Side-chain swaps in an antibody against the RNA polymerase delta subunit

Target sequence: FALVEIATAILTEHKEAMPFSSLVQEIQEFLEVDAETFKSRLSQFYTDLNTDGSFISLGNNEWALRAW

Starting antibody Fv: VH: QVQLVESGGGVVRPGRSLRLSCAASGFTFSSYDMNWVRQAPGKGLEWVAYIRSSGSTTYYRDSVKGRFTISRDDSKNTLYLQMNSLRTEDTAVYYCARLLHDDDSGIFFDSGMDVWGLGTTVTVSS VL: DIVMTQSPLSLSVTPGEPASISCRSSQSRRDSNGHFTLDWYLQKPGHSPQLLIYLVRFRASGVPDRFSGSGSGTEYTLKISRVEAEDVGVYYCMQSSGHLVTFGQGTKLEIK

Here is the predicted structure of the unmutated complex.
Amino acid sequence: FALVEIATAILTEHKEAMPFSSLVQEIQEFLEVDAETFKSRLSQFYTDLNTDGSFISLGNNEWALRAW
Amino acid sequence: QVQLVESGGGVVRPGRSLRLSCAASGFTFSSYDMNWVRQAPGKGLEWVAYIRSSGSTTYYRDSVKGRFTISRDDSKNTLYLQMNSLRTEDTAVYYCARLLHDDDSGIFFDSGMDVWGLGTTVTVSS
Amino acid sequence: DIVMTQSPLSLSVTPGEPASISCRSSQSRRDSNGHFTLDWYLQKPGHSPQLLIYLVRFRASGVPDRFSGSGSGTEYTLKISRVEAEDVGVYYCMQSSGHLVTFGQGTKLEIK
Repeated sequence: FALVEIATAILTEHKEAMPFSSLVQEIQEFLEVDAETFKSRLSQFYTDLNTDGSFISLGNNEWALRAW
Repeated sequence: QVQLVESGGGVVRPGRSLRLSCAASGFTFSSYDMNWVRQAPGKGLEWVAYIRSSGSTTYYRDSVKGRFTISRDDSKNTLYLQMNSLRTEDTAVYYCARLLHDDDSGIFFDSGMDVWGLGTTVTVSS
Repeated sequence: DIVMTQSPLSLSVTPGEPASISCRSSQSRRDSNGHFTLDWYLQKPGHSPQLLIYLVRFRASGVPDRFSGSGSGTEYTLKISRVEAEDVGVYYCMQSSGHLVTFGQGTKLEIK
């Protein structure tokens, strides 16, 4: 699963903006992979959040779905 | 290379003021959220104040609200703590610390004070 | 207010043996509306604190892999798989819930 697809599901269920730290924690708990493996994917995930048209940063590292 | 150096500590009587400085070098200071953390003699660590990299947001522990002001001057790579109406319970070593930020990717988590200064000692006694 | 409670407050470990330090929070990430992080710090005798673990389980740069963090909800653990002499000091957990940052009371680790 792409991390942005998981992030979309998490945000959709949460129904309001989330800090990046919370998205990371929720995704890690969902995937149940070791911390070093997950950490290696974070740079691409952050890039994808910033370039994917489905997400918007509200400032202060808070993330939401643009459709909202 | 990455370094934080605190200064401005001293011995003062209750009710007086001190201004602490924290000089940053070896990194892009303006990109980092900053904290002050203190430690009373023989005691544990106690968070004091936070300032966002933009300077737009500050938070304080309840016991210092209204008395202490955290600020930053990015042109001087310096963090400050103005301490007014000092009390004996403010006696501590004061550390400045930066929150972890990946300069290449821009990733940060509001977690991880990865660089600390050596501390400056404030003693408030009558 | 959020209270962080560490246990044990002191432990004495034979070199090469494991150690485990617990940190209990009075509130969870859910209780803090998603604004909750958890770090571990070591303060060696005579030194400033140093970051070991951030965001519950990520090791800071330069920290040996014998240190690991785990936990969720209100219970968090730092484990040292094989204690070495250089690990002596006081360990602190720390939470941040946005506007409030709280340290645990500290756990002193000594070599037996």

The target was the HTH HARE-type domain of the probable DNA-directed RNA polymerase subunit delta from Leuconostoc mesenteroides subsp. mesenteroides. Its largely helical site offered a nonpolar patch (Phe20, Val24, Ala35, Phe38, Leu42, Tyr46), a polar and acidic stretch (Ser21, Ser22, Gln25, Glu26, Gln28, Glu29), and a loop bearing Asn60 and Asn61.

Antibody residues are always marked heavy or light, and unmarked residues belong to the target. Numbering is sequential along each chain. All structures and outcomes here were computed, and only experiments could confirm them. Each variant was built from and compared with the best design so far, called the template.

The first variant was light p.Arg29His/p.Phe58Thr. Light Arg29 had formed salt bridges with Glu26 and Glu29, while light Phe58 had nestled among Val24, Ala35, Phe38, Lys39 and Leu42. The pair came out far behind in the prediction. No reliable binding pose emerged, and either the lost charge or the lost ring could have been responsible.

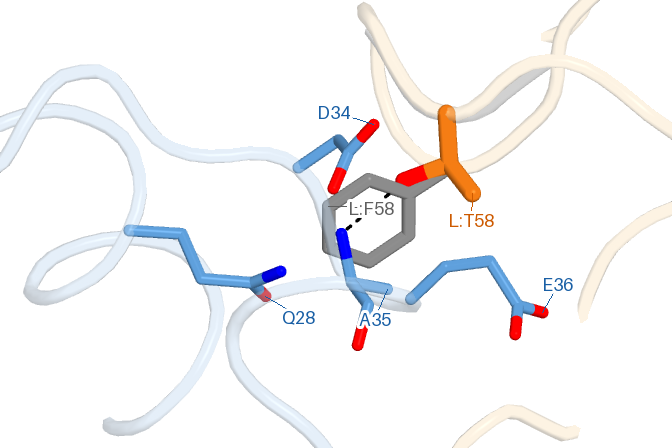
Light p.Phe58Thr near target Gln28, Ala35 and Glu36, with the old binder overlaid on the new pose, the old side chain gray, the new one orange and target residues blue. Here and below, any dashes link polar atoms that lie close in one sampled model; the discussion ignores those that don't recur across predictions.

Next, heavy p.Phe108Asn joined light p.Arg29Lys/p.His35Lys/p.Thr37Tyr. Heavy Phe108 had contacted Asn61, light Arg29 the acidic stretch and light His35 Pro19, while light Thr37 had grazed Ser21. This variant underperformed badly in silico. It could not be placed with confidence, so the contacts offered no explanation.

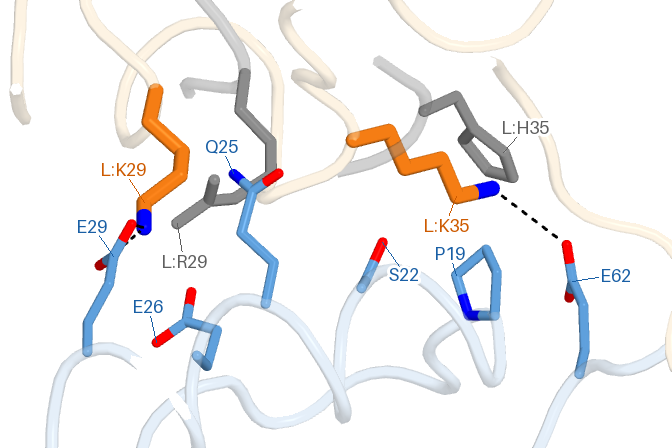
Light p.Arg29Lys/p.His35Lys with target Pro19, Glu26, Glu29 and Glu62.

Light p.Gly98Arg changed a CDR-L3 residue that had no lasting contact with the target. The prediction put it about level with the template, which was retained. The arginine found no partner either, and the small contact shifts elsewhere brought no net benefit.

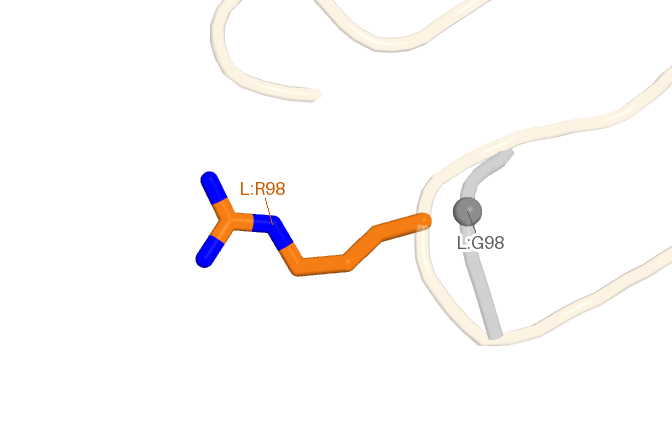
Light p.Gly98Arg, with no target residue near enough to draw.

Heavy p.Ser31Asn, in CDR-H1, also replaced a residue without a steady target partner. It came out slightly ahead in the prediction and became the template. The asparagine stayed off the target, although light Arg29 now also rested against Glu26. The contacts did not reveal how the swap helped.

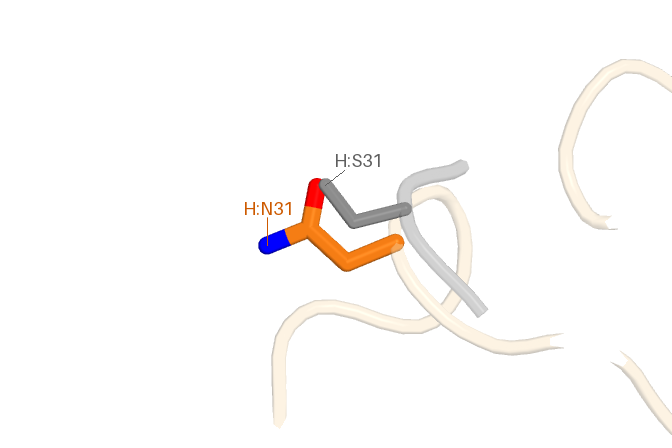
Heavy p.Ser31Asn, with no target residue within drawing range.

Light p.Gly34Glu altered a CDR-L1 glycine that had made a backbone hydrogen bond to Ser22. This single swap underperformed by a wide margin in silico. The glutamate made no stable contact, light His35 engaged His14 and Ser22, and light Arg29 lost its hydrogen bond to Gln25. Glycine permits backbone shapes that other residues resist, so adding a side chain may have reshaped the loop.

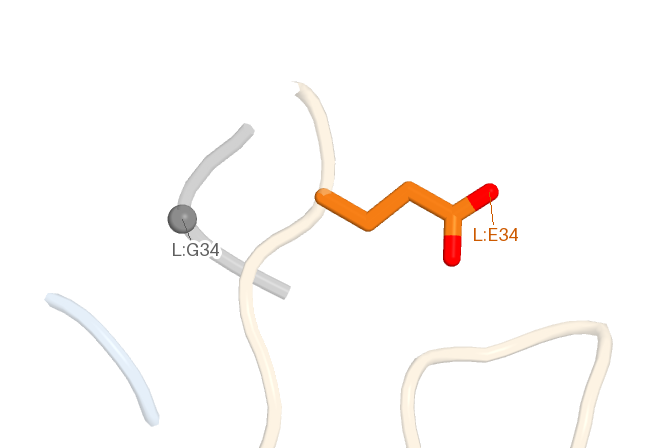
Light p.Gly34Glu, with the old binder overlaid on the new pose and no target residue close enough to show.

Heavy p.Ile107Phe was combined with light p.Leu55Ser/p.Arg57Ser/p.Phe58Ser. Heavy Ile107 had leaned on Leu42 and Tyr46. In CDR-L2, light Leu55 had touched Ser21, Val24 and Gln25, light Arg57 had touched Gln28 and Ala35, and light Phe58 had covered part of the nonpolar patch. The variant fell far behind in the prediction and had no dependable pose. Small polar serines probably could not replace so much packing surface, though no swap was isolated.

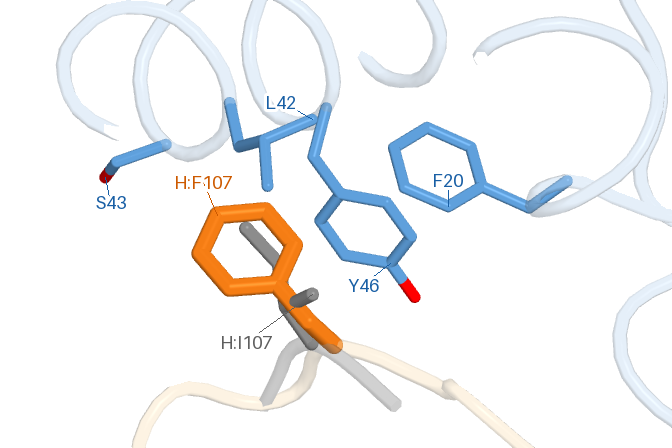
Heavy p.Ile107Phe with target Phe20, Leu42, Ser43 and Tyr46.

Another variant carried heavy p.Phe109Leu and light p.Gly34Arg/p.Leu38Ile/p.Phe58Leu. Heavy Phe109 had lain against Phe20, Ser21, Val24 and Leu42, sharing the latter two with light Phe58. Light Gly34 had bonded to Ser22, and light Leu38 had no regular partner. The combination underperformed in silico. Heavy Leu109 gained a backbone hydrogen bond to Ser21 but missed Leu42, light Leu58 kept only Lys39, and the other new residues made no lasting contact. Leucine is hydrophobic too, but it apparently lacked the breadth of the rings.

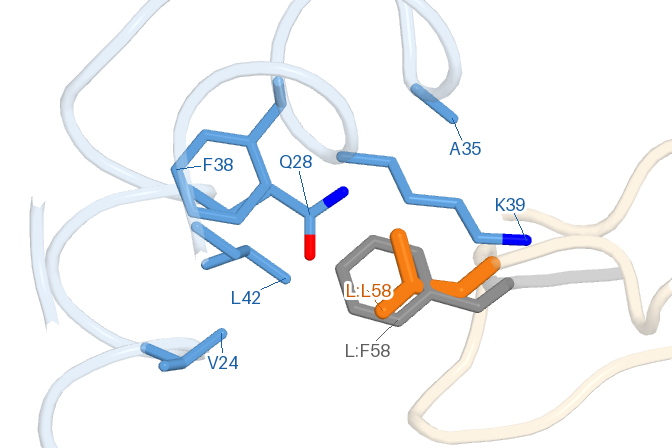
Light p.Phe58Leu with target Val24, Ala35, Phe38, Lys39 and Leu42.

Heavy p.Arg52Ser/p.Ser105Asn/p.Phe108Gln came with light p.His35Ile. Heavy Arg52 and heavy Phe108 had held Asn60 and Asn61, heavy Ser105 had brushed Ser43 and Tyr46, and light His35 had contacted Pro19 and Glu62. The result was far behind in the prediction. Heavy Ser52 scarcely reached Asn60, and heavy Gln108 kept only the backbone bond to Asn61. Heavy Asn105 bonded to Ser43 and light Ile35 met His14 and Pro19, but heavy Phe109 left Ser21 and Val24. The new contacts seemingly could not repay the lost packing.

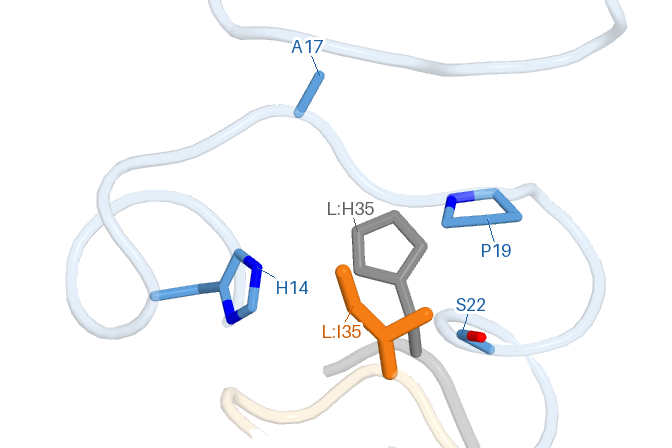
Light p.His35Ile near target His14, Pro19 and Ser22, with the old binder overlaid on the new pose.

Heavy p.Phe108Pro changed only the CDR-H3 residue that had rested on Asn61 and made a backbone hydrogen bond to it. In silico it underperformed heavily, leaving no trustworthy pose. Proline lacks a backbone amide hydrogen and restricts the chain, so it may have broken that bond or bent the loop, besides removing the aromatic ring.

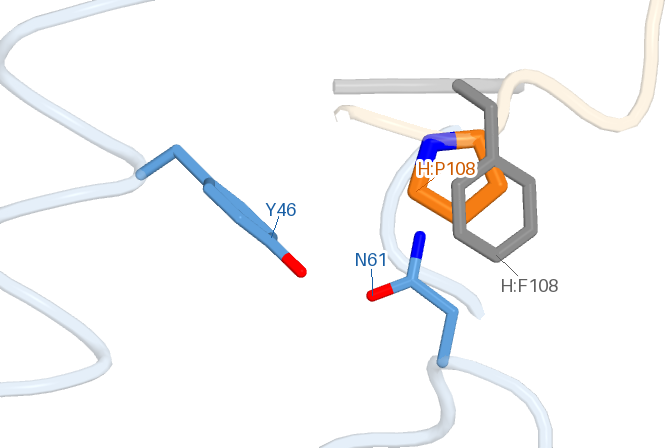
Heavy p.Phe108Pro with target Tyr46 and Asn61.

Light p.Arg29Leu/p.Asp31Ser/p.Gly34Val/p.Arg57Ala followed. Light Arg29 had paired with Glu26 and Glu29, light Gly34 with Ser22, and light Arg57 with Gln28 and Ala35, while light Asp31 had no steady partner. This variant probably came out behind in the prediction. None of the new CDR-L1 residues held the target, and light Ala57 only skimmed it. Light Arg30 picked up a salt bridge to Glu26, suggesting that this acidic surface attracts whichever positive charge is nearby.

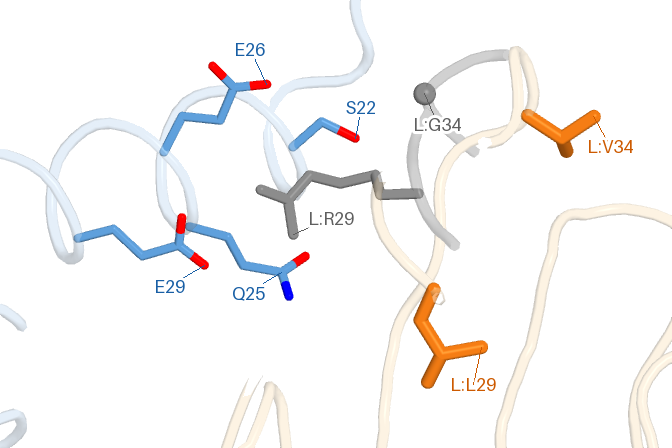
Light p.Arg29Leu/p.Gly34Val with target Ser22, Gln25, Glu26 and Glu29.

Heavy p.Gly106Phe was paired with light p.His35Tyr. The glycine had just reached Tyr46, and the histidine had touched Pro19 and bonded to Glu62. Together the swaps underperformed severely in silico. Heavy Phe106 still only grazed Tyr46, whereas light Tyr35 engaged His14, Met18, Ser22 and Glu26. Heavy Phe109 meanwhile lost Phe20, Ser21 and Val24, so accommodating the larger residues may have pulled it off the nonpolar patch.

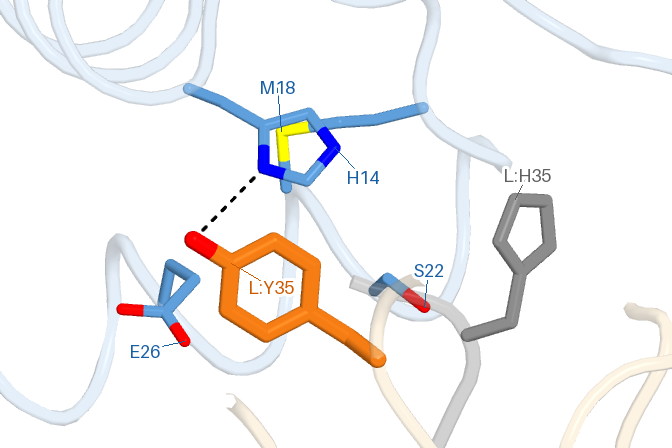
Light p.His35Tyr near target His14, Met18, Ser22 and Glu26, with the old binder overlaid on the new pose.

Light p.Ser96Asn/p.Gly98Arg changed CDR-L3 residues that had no persistent target contact. The pair outperformed the template in silico and replaced it. Neither new residue settled on the target, but heavy Ile107 gained Phe20 and light Asn33 bonded to Glu16, while light His35 released Glu62 and light Leu55 released Ser21. Since the arginine alone had been neutral earlier, the benefit likely came from light Asn96 or the combination, perhaps through loop positioning.

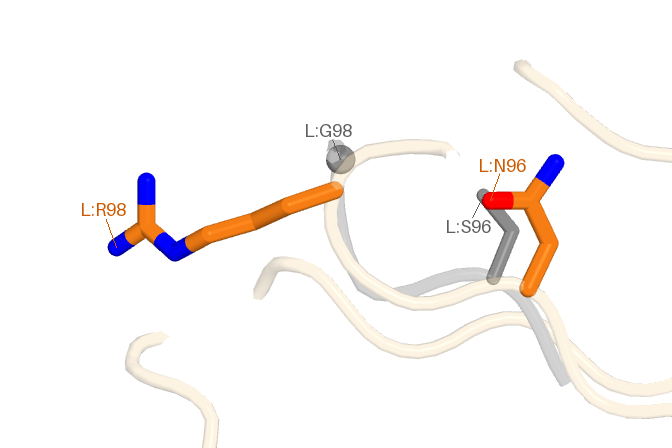
Light p.Ser96Asn/p.Gly98Arg, with no target residue near enough to draw.

Heavy p.Ile107Trp and light p.Leu55Asn came next. The isoleucine had contacted Phe20, Leu42 and Tyr46, and the leucine Val24 and Gln25. This variant probably underperformed in silico. The tryptophan reached the same partners, while the asparagine bonded to Gln25 and the Ser21 backbone but lost Val24. Burying a polar group means stripping away its water, which may have offset the new hydrogen bonds.

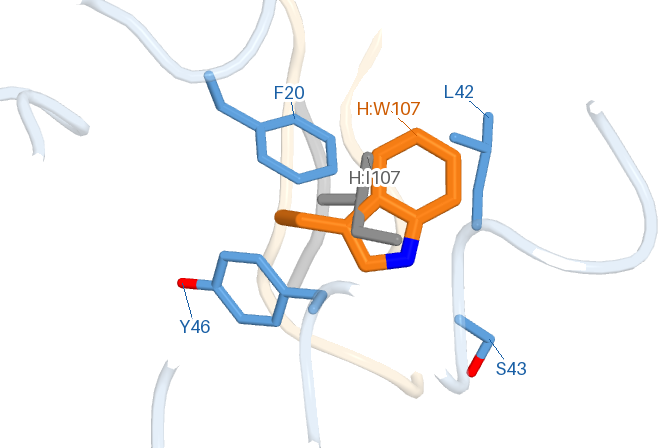
Heavy p.Ile107Trp with target Phe20, Leu42, Ser43 and Tyr46.

Heavy p.Thr58Lys/p.Asp103Glu was tried with light p.Val56Ala/p.Arg57Ser. Neither heavy residue had a steady partner, light Val56 had brushed Gln25, and light Arg57 had lain against Gln28 and Ala35. The variant edged slightly ahead in the prediction, and all four swaps entered the template. Of the new residues, only light Ser57 engaged the target, through a hydrogen bond to Gln28. A short polar side chain plausibly suited that amide, but its contribution could not be separated from the others.

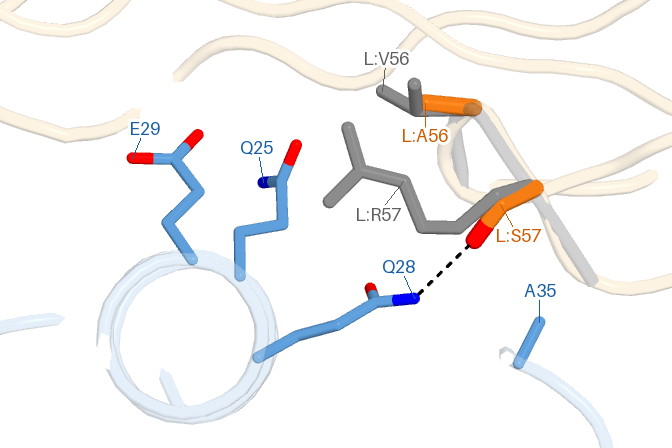
Light p.Val56Ala/p.Arg57Ser with target Gln25, Gln28, Glu29 and Ala35.

Light p.His35Glu replaced the ring that had rested on Pro19. The prediction placed it far behind the template. The glutamate bonded to His14 and, through a backbone hydrogen bond, to Ser22, but it sat close to the similarly charged Glu16. The bonds from light Asn33 to Glu16 and from light Phe36 to Gln25 disappeared. Repulsion likely contributed, although variants with lysine, isoleucine or tyrosine here had also trailed, hinting that histidine's particular fit mattered.

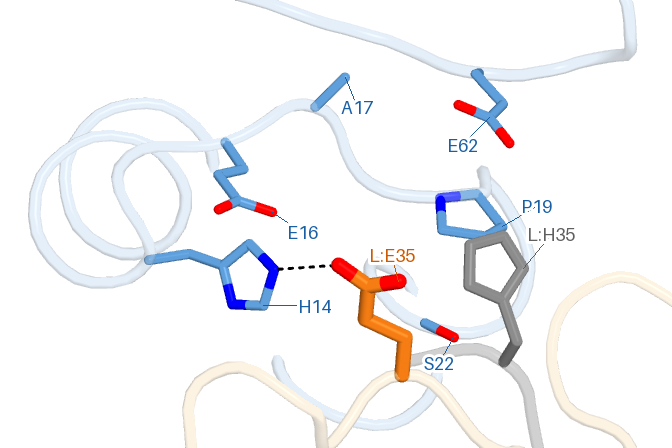
Light p.His35Glu with target His14, Glu16, Pro19 and Ser22.

Heavy p.Phe108Leu accompanied light p.Gly34Val/p.Ser57Ala/p.Phe58Leu. Heavy Phe108 had held Asn61, light Gly34 had by now only skimmed Pro19 and Ser22, light Ser57 had bonded to Gln28, and light Phe58 had sat on the nonpolar patch. The set underperformed greatly in silico. Heavy Leu108 retained just the backbone bond, light Leu58 retained just Ala35, and light Val34 and light Ala57 made little or no contact. Lost aromatic packing was again a plausible cause, possibly alongside a disturbed CDR-L1.

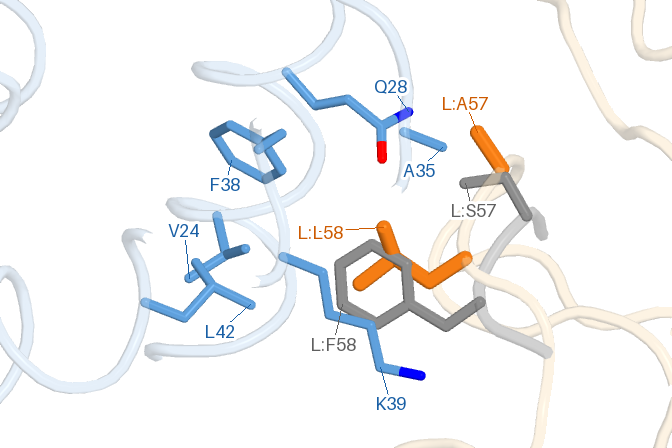
Light p.Ser57Ala/p.Phe58Leu with target Val24, Gln28, Ala35, Phe38 and Leu42.

Heavy p.Phe109Tyr was joined by light p.Arg29Leu/p.Asp31Ser/p.Phe58Leu. Both phenylalanines had pressed on Val24 and Leu42, light Arg29 had bridged Glu26 and Glu29, and light Asp31 had no lasting contact. This variant landed far behind in the prediction, without a credible pose. Removing charge pairing and nonpolar packing together may have been too much, and the tyrosine's own effect remained unknown.

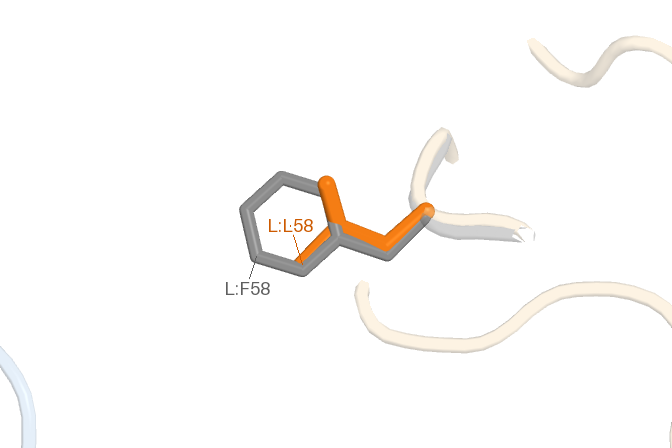
Light p.Phe58Leu, with the old binder overlaid on the new pose and no target residue within drawing range.

Light p.Arg29Asn/p.Leu55Ile replaced the arginine that had bridged Glu26 and Glu29 and the leucine that had touched Gln25. It came out behind in the prediction. Light Ile55 reached Ser21, Val24 and Gln25, but light Asn29 hardly met its neighbors on the target, and heavy Phe109 lost Ser21 and Val24. Light Arg30 again took up Glu26. A short neutral amide was probably a poor substitute for arginine, though the isoleucine may also have displaced heavy Phe109.

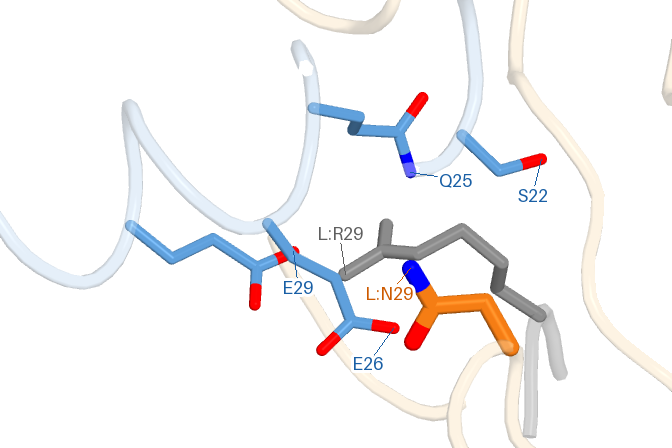
Light p.Arg29Asn with target Ser22, Gln25, Glu26 and Glu29.

The best design overall carried heavy p.Ser31Asn/p.Thr58Lys/p.Asp103Glu and light p.Val56Ala/p.Arg57Ser/p.Ser96Asn/p.Gly98Arg. It came out far ahead of the starting antibody in the prediction, with a confidently modelled interface.

Final sequence: VH: QVQLVESGGGVVRPGRSLRLSCAASGFTFSNYDMNWVRQAPGKGLEWVAYIRSSGSTKYYRDSVKGRFTISRDDSKNTLYLQMNSLRTEDTAVYYCARLLHDEDSGIFFDSGMDVWGLGTTVTVSS VL: DIVMTQSPLSLSVTPGEPASISCRSSQSRRDSNGHFTLDWYLQKPGHSPQLLIYLASFRASGVPDRFSGSGSGTEYTLKISRVEAEDVGVYYCMQNSRHLVTFGQGTKLEIK

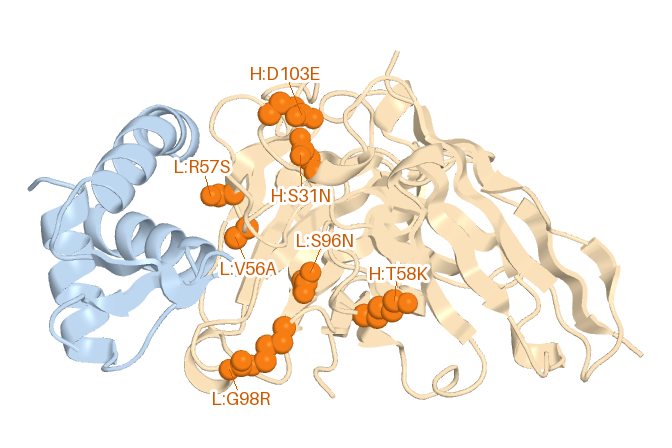
The whole final complex, with the target pale blue, the binder pale orange and side chains that differ from the start as orange spheres.

The predictions favored a binder that covered the nonpolar patch with phenylalanine at heavy 109 and light 58, supported by heavy Ile107. They also favored heavy Phe108 against Asn61, heavy Arg52 at Asn60, and the long, positive light Arg29 facing Glu26 and Glu29. Around these, the preferred design kept a flexible light Gly34, light His35 on Pro19 and light Leu55 on Gln25, with polar links from light Asn33 to Glu16, light Ser57 to Gln28 and light Arg59 to Glu36.

The clearest things to avoid, each tested alone, were proline at heavy 108 and glutamate at light 34 or light 35. Combined swaps also argued against shrinking the interface phenylalanines or replacing light Arg29, even when new contacts appeared elsewhere. The predicted gains came from keeping that core and changing residues at its edge or outside direct contact.